Mutating a nanobody against a bacterial plasmid stabilization protein

The target is a bacterial plasmid stabilization system protein, or possibly one domain of it, with this sequence: MKYQVKPIKPRLSEYLNRYNLFEKWEKAKNFLANDLSHPSLNFEKIILKSTVFYSFRIDKKYRGICVLNKGRMEIILFTNHYK

The binder is a nanobody, numbered sequentially along its chain, and starts as: QVQLQESGGGLVQTGGSLRLSCKASGRTEAINRMAWSRQAPGKQREFVASIRVFAPRAYYSGSVKGRFTVSRDNAKETVYLQMNDLKPEDSAVYYCAATIRYFELLRFTEIDYWGRGTQVTVSS

All structures and outcomes here come from prediction, and no affinity has been measured.

The first candidate adds N32R, A55R and F108T to the starting design, and its predicted affinity falls. In the starting binder, Asn32 in CDR1 hydrogen-bonds to the backbone of target Lys45, Ala55 in CDR2 rests against target Ser37, and Phe108 in CDR3 packs against target Ile46, Ser55, Arg63 and His81. Threonine offers much less surface than that ring, and the arginines may crowd their sites. The candidate has no reliable pose, however, so these are only inferences. The starting design remains the running best.

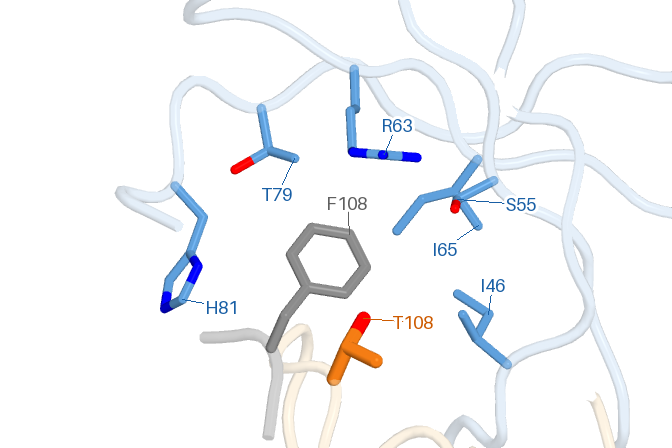
F108T, overlaid on the earlier pose near target Ile46, Ser55, Arg63 and His81, with the old side chain gray, the new one orange and target residues blue. Dashes in these pictures mark polar contacts in a single prediction; some don't hold up in repeat predictions, and the text doesn't count them.

With R27Q and R107S, the binder ranks worse. Its Arg27, in CDR1, hydrogen-bonds to the backbone of target Ser50, while its Arg107, in CDR3, has no consistent contact. Both mutations remove positive charge, but no dependable pose emerges to show what matters, and the pair is dropped.

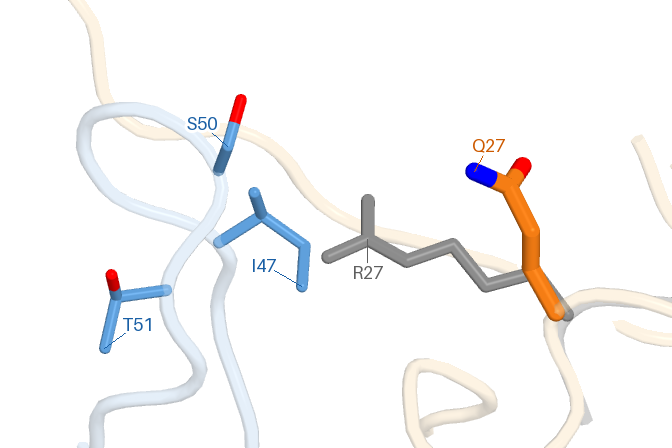
R27Q beside target Ile47, Ser50 and Thr51.

E29F, in CDR1, leaves predicted affinity about the same. The binder's Phe29 keeps the hydrogen bond to target Lys45, which runs through the binder's backbone, and adds nonpolar packing on target Val52. Elsewhere, binder Arg27 loses its bond to target Ser50 and binder Ala55 leaves target Ser37. Gains and losses may cancel, and the running best is unchanged.

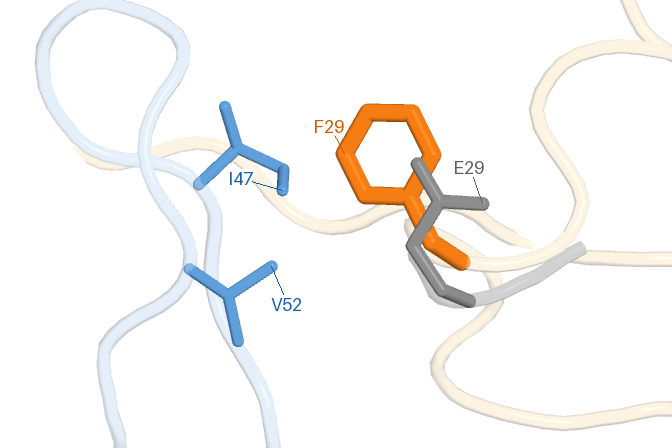
E29F with target Ile47 and Val52.

L106N, in CDR3, is expected to enhance affinity greatly. The binder's Leu106 only grazes target Thr79 and His81, whereas Asn106 forms a hydrogen bond to Thr79. The two side chains are similar in size, so the likely benefit is chemical: an amide gives the threonine a polar partner that leucine cannot supply. This candidate becomes the running best.

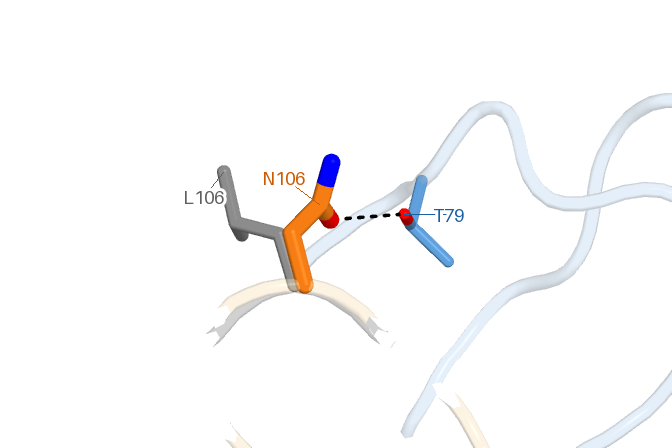
L106N next to target Thr79.

A30K, in CDR1, ranks about level with the running best. The binder's Lys30 packs on target Ile47 just as alanine does, and its charge finds no partner, while binder Arg27 loses its bond to target Ser50. The longer side chain appears tolerated but brings no evident benefit, so Ala30 stays.

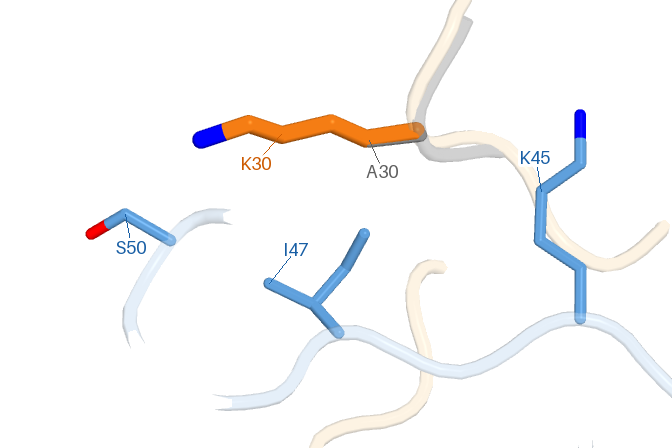
A30K near target Lys45, Ile47 and Ser50.

Predicted affinity rises with R101K, Y102V and L105G, all in CDR3. Like the arginine before it, binder Lys101 packs on target Glu44 and Ile46, forms a salt bridge with Glu44 and makes a backbone-to-backbone hydrogen bond with target Ile47. A like charge remains nearby, now target Arg63 instead of Lys83. Binder Val102 only brushes the Ile47 that tyrosine packs against, and binder position 105 has no stable contact in either form. These contacts do not explain the gain, and no single mutation can take the credit. All three join L106N in the running best.

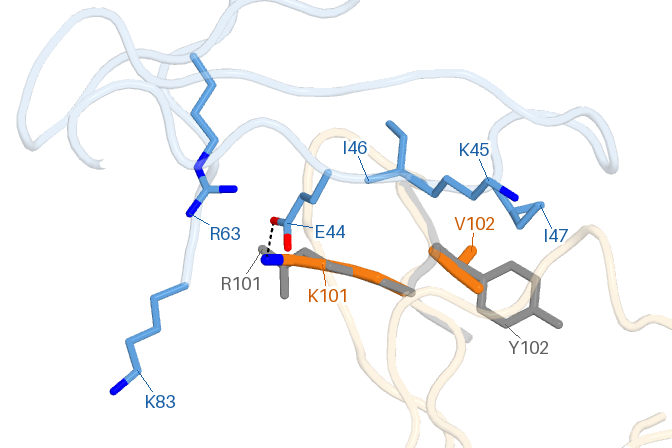
R101K and Y102V with target Glu44, Ile46, Ile47, Arg63 and Lys83.

The candidate carrying I31Q, F54I and F108Y ranks far worse. Binder position 31, in CDR1, hardly reaches target Lys45 either way. The binder's Phe54, in CDR2, lies against a largely hydrophobic patch of target Met1, Leu36, Phe43, Tyr54 and Leu68, but isoleucine reaches only Tyr54 and Lys45. Binder Tyr108 retains just target Ile46 from the phenylalanine's contacts. Despite some new packing elsewhere, binder Arg27, Asn32 and Asn106 lose their hydrogen bonds to target Ser50, Glu44 and Thr79, respectively. Poorer fit at the two aromatic sites is a plausible cause, and the set is discarded.

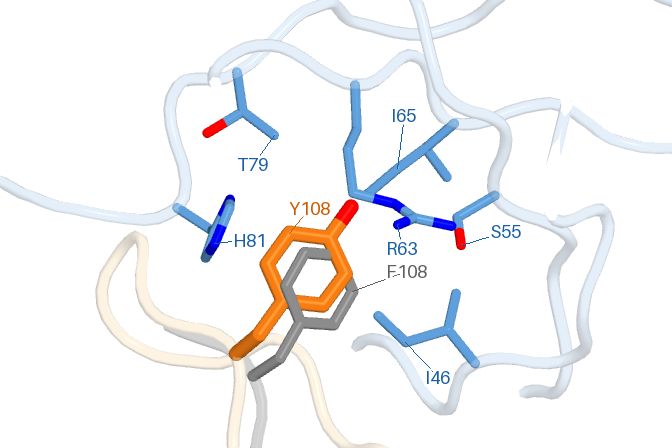
F108Y among target Ile46, Ser55, Arg63 and His81.

R57P, F103Y and F108R together are expected to reduce affinity sharply, and none is kept. In the running best, binder Arg57 in CDR2 hydrogen-bonds to the backbone of target Ser37, which proline's side chain cannot do. Binder Phe103 in CDR3 packs on target Ile65, Leu77 and Thr79, a mostly nonpolar site for an added hydroxyl. An arginine at binder position 108 could bring positive charge close to target Arg63. Without a trustworthy pose, each remains only a possible cause.

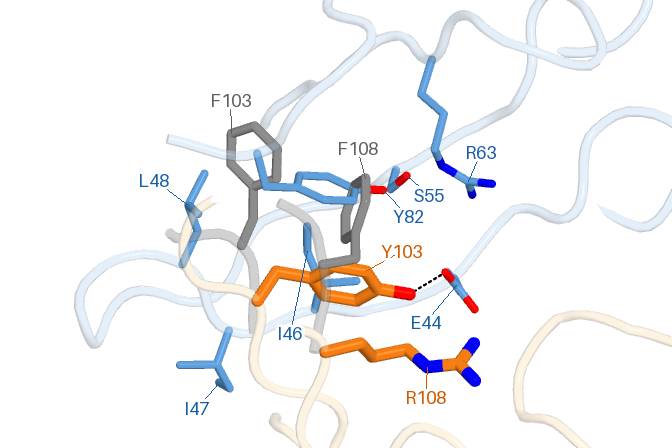
F103Y and F108R near target Ile46, Ile47, Leu48, Ser55 and Arg63.

Combining F54H with F108A brings a large fall in predicted affinity. Histidine keeps a ring at binder position 54, but a smaller and more polar one, probably less suited to target Leu36 and Phe43. Alanine removes the ring that covers target Ile46 and His81 from binder position 108. The complex cannot be placed with confidence, and the running best keeps both phenylalanines.

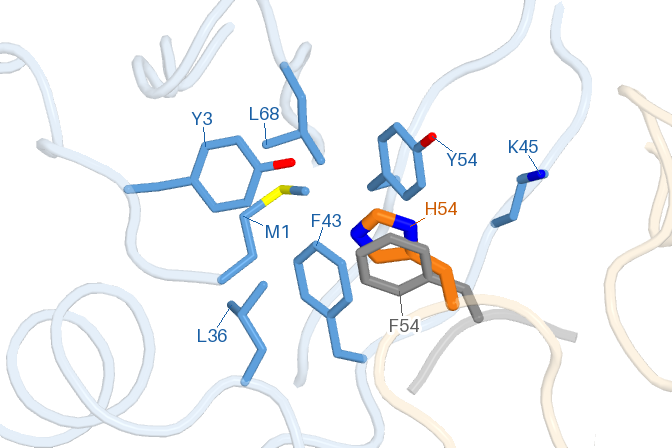
F54H with target Met1, Leu36, Phe43, Tyr54 and Leu68.

Next come K101R, E104D and N106L, which rank far worse. Binder Arg101 preserves the salt bridge to target Glu44 and the backbone bond to target Ile47. Binder Asp104, in CDR3, lightly touches target Leu48, on which binder Phe103 now packs. The clearest loss is at binder position 106, where leucine gives up the hydrogen bond to target Thr79 and merely skims target Asn80. This reverses a mutation that helps on its own, making it the leading suspect, though the other two may contribute. The running best stands.

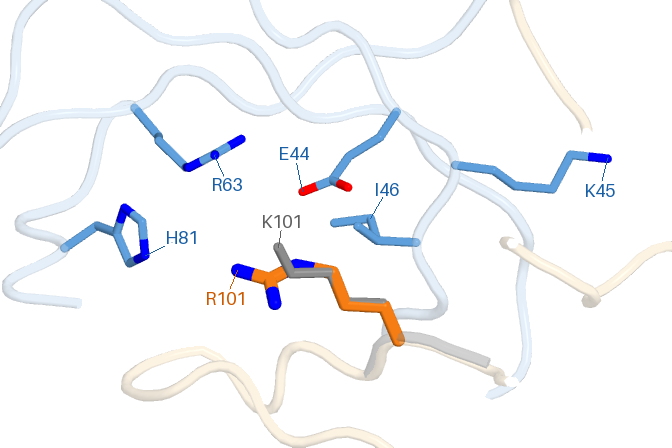
K101R beside target Glu44, Ile46 and Arg63.

Predicted affinity drops steeply with R57Y, N106S and F108H, and the candidate is set aside. These replace the binder residues that hydrogen-bond to target Ser37 and Thr79 and the ring that packs against target Ile46. Serine can form hydrogen bonds, but may be too short to stand in for asparagine, and histidine is less hydrophobic than phenylalanine. No credible pose is available to check either idea.

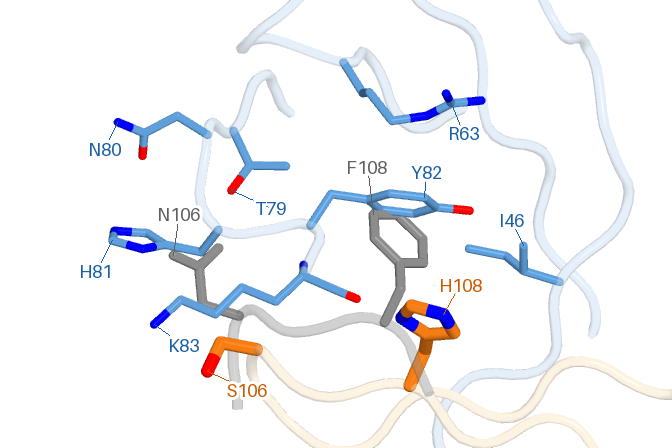
F108H and N106S near target Ile46, Arg63, Thr79 and His81.

The pair N32L and F54W is expected to reduce affinity substantially. Binder Asn32 hydrogen-bonds to target Glu44 and the backbone of target Lys45, while leucine, with no polar group on its side chain, only grazes them. Binder Trp54 keeps target Leu36 and Phe43 but loses Met1, Tyr54 and Leu68, so a larger ring does not mean broader packing here. Binder Phe108 gains contact with target Thr79, apparently too little to compensate. Neither mutation is carried forward.

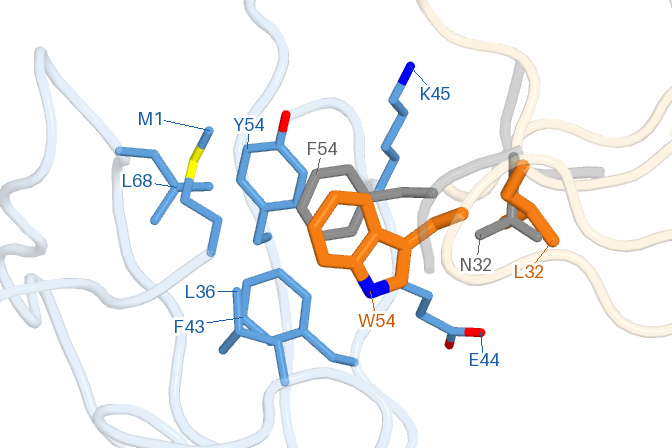
F54W and N32L with target Leu36, Phe43, Glu44, Lys45 and Tyr54.

F103V ranks far worse than the running best. Binder Val103 keeps the backbone bond to target Ile47, but packs on target Ile46 and Leu48 instead of Ile65, Leu77 and Thr79. The effects spread: binder Asn32 and Asn106 lose their bonds to target Glu44 and Thr79, and binder Phe108 leaves target Ser55, although CDR2 gains some packing on target Tyr3 and Leu36. Because this mutation stands alone, it suggests that hydrophobicity is not enough at this position, and that the ring's reach helps seat the rest of the interface. Phe103 stays.

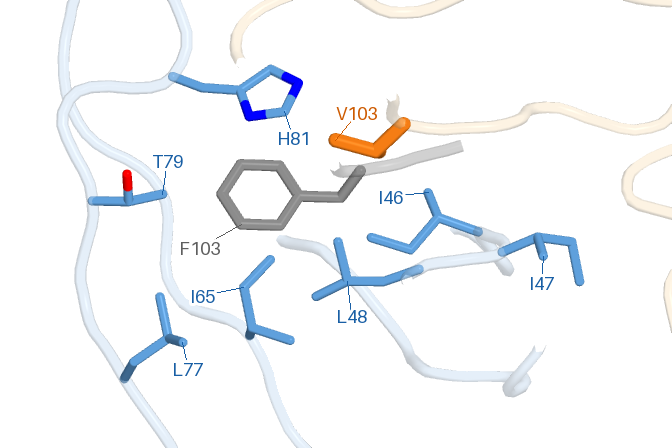
F103V among target Ile46, Ile47, Leu48, Ile65, Leu77 and Thr79.

For R27S, R57Y and N106I, predicted affinity falls a long way. The original binder side chains hydrogen-bond to target Ser50, Ser37 and Thr79, respectively. Isoleucine cannot supply the Thr79 bond, which fits the earlier results with leucine, but the pose is too uncertain to apportion blame. The running best is retained.

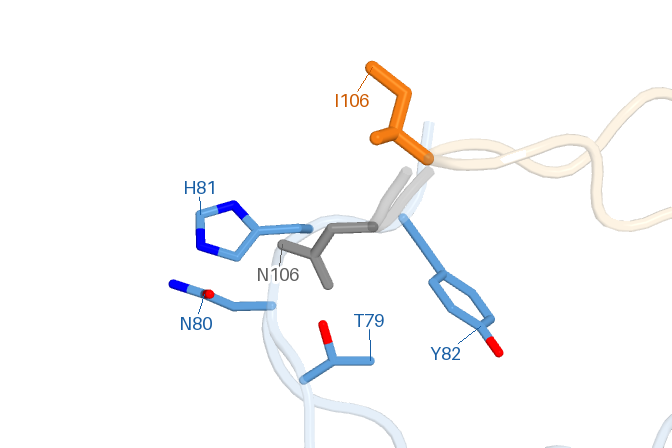
N106I near target Thr79, Asn80, His81 and Tyr82.

K101A, N106K and F108L also rank far worse and are dropped. Alanine at binder position 101 cannot form the salt bridge with target Glu44. Lysine puts a long, charged side chain where the binder's short amide meets target Thr79, and leucine lacks the flat face that binder Phe108 presents to target Ile46 and His81. This reasoning rests on the old contacts, since the new pose is unreliable.

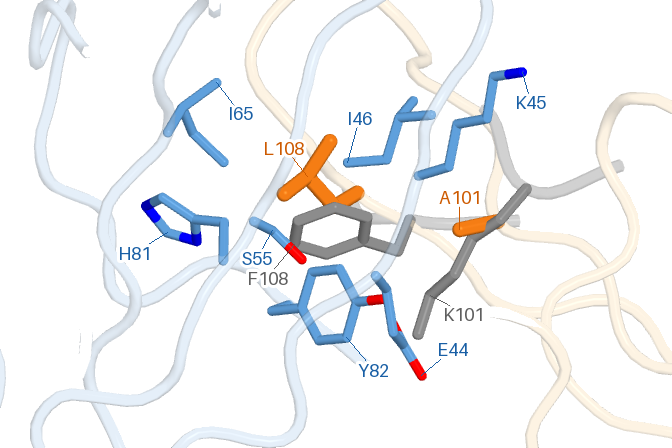
F108L and K101A with target Glu44, Ile46, Ser55 and His81.

R52W, F54G and K101R are expected to reduce affinity. In CDR2, binder Arg52 hydrogen-bonds to the backbone of target Phe43, whereas tryptophan only brushes target Glu44. Binder Gly54 makes no lasting contact, and binder Arg101 reproduces the lysine's interactions. Neighbors partly fill in: binder Ala55 packs on target Leu36 and Phe43, and binder Arg57 takes up a bond to the Phe43 backbone. That may explain why the loss is milder than in the other candidates that replace Phe54. The running best does not change.

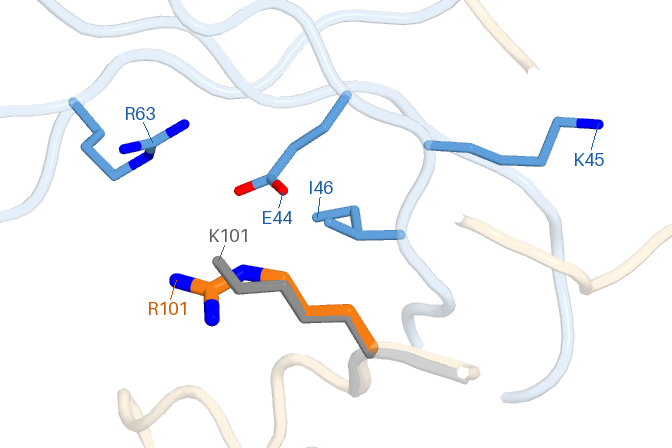
K101R with target Glu44, Lys45, Ile46 and Arg63.

With E29F and A55P, predicted affinity rises. Binder Phe29 again keeps its backbone bond to target Lys45 and adds packing on target Val52. Binder Pro55 holds alanine's contact with target Ser37 and extends to target Phe43, and its ring may also stiffen CDR2. Binder Phe103 gains target Leu48, while binder Arg27 loses its bond to target Ser50. E29F alone makes little difference in the starting design, so proline may be the useful addition, but it is not tested separately and the background now differs. Both mutations enter the running best.

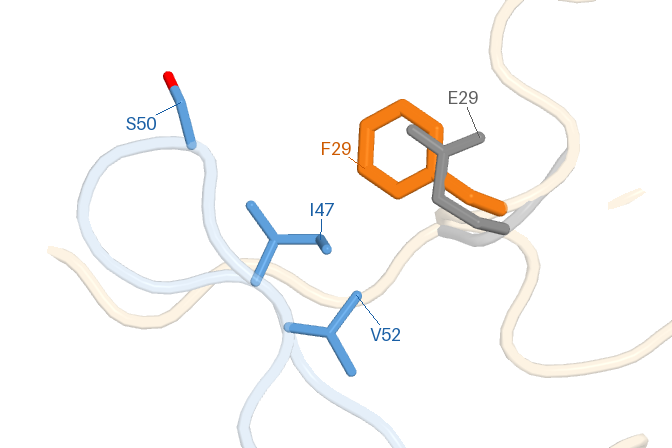
E29F near target Ile47, Ser50 and Val52.

The candidate with P55V, F103Y and N106T ranks far worse. Binder Val55 trades target Phe43 for Leu36, which binder Phe54 no longer contacts. Binder Tyr103 keeps the phenylalanine's packing and adds a hydrogen bond to target Thr79, while binder Thr106 loses that partner and only skims target Asn80 and Lys83. Binder Arg57 also gains a bond to the backbone of target Ser37. The new hydrogen bonds apparently do not make up for the losses, and the candidate is dropped.

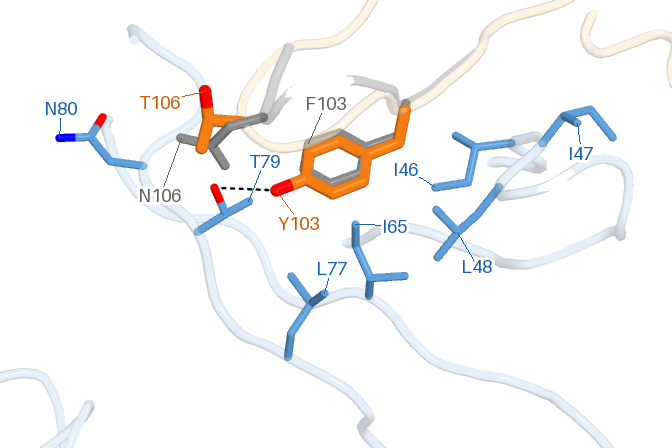
F103Y and N106T with target Leu48, Ile65, Leu77, Thr79 and Asn80.

The best design overall carries E29F, A55P, R101K, Y102V, L105G and L106N. It ranks far better than the starting design and has a confidently predicted interface. Its sequence is: QVQLQESGGGLVQTGGSLRLSCKASGRTFAINRMAWSRQAPGKQREFVASIRVFPPRAYYSGSVKGRFTVSRDNAKETVYLQMNDLKPEDSAVYYCAATIKVFEGNRFTEIDYWGRGTQVTVSS

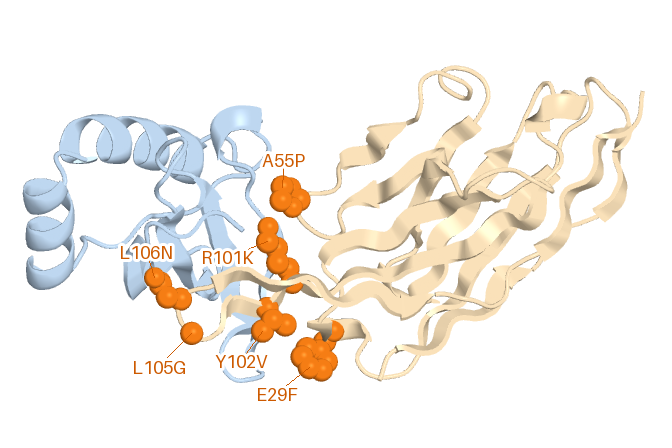
The whole final complex, with the target pale blue, the binder pale orange and side chains that differ from the start as orange spheres.

Against this target, the predictions favor phenylalanine at binder positions 103, 54 and 108. Phe103 covers target Leu48, Ile65, Leu77 and Thr79, Phe54 covers target Met1, Leu36, Phe43 and Tyr54, and Phe108 covers target Ile46, Ser55, Arg63 and His81. Every candidate that replaces one of them ranks worse, even with another aromatic residue, although only F103V is tested alone.

Around these rings, the predictions favor well-placed polar groups. Binder Asn106, bonded to target Thr79, has the clearest support. The best design also pairs a positive charge at binder position 101 with target Glu44, binder Asn32 with target Glu44 and the Lys45 backbone, and binder Arg52 with target Asn42 and the Phe43 backbone. Backbone bonds tie binder positions 101 and 103 to target Ile47. At the edges, binder Phe29 on target Val52 and binder Pro55 on target Ser37 and Phe43 are favored as a pair, while position 30 accepts alanine or lysine and the bond from Arg27 appears dispensable. The changes to avoid, on these predictions, are shrinking the three rings, making them more polar, and trading the hydrogen-bonding asparagines for nonpolar side chains.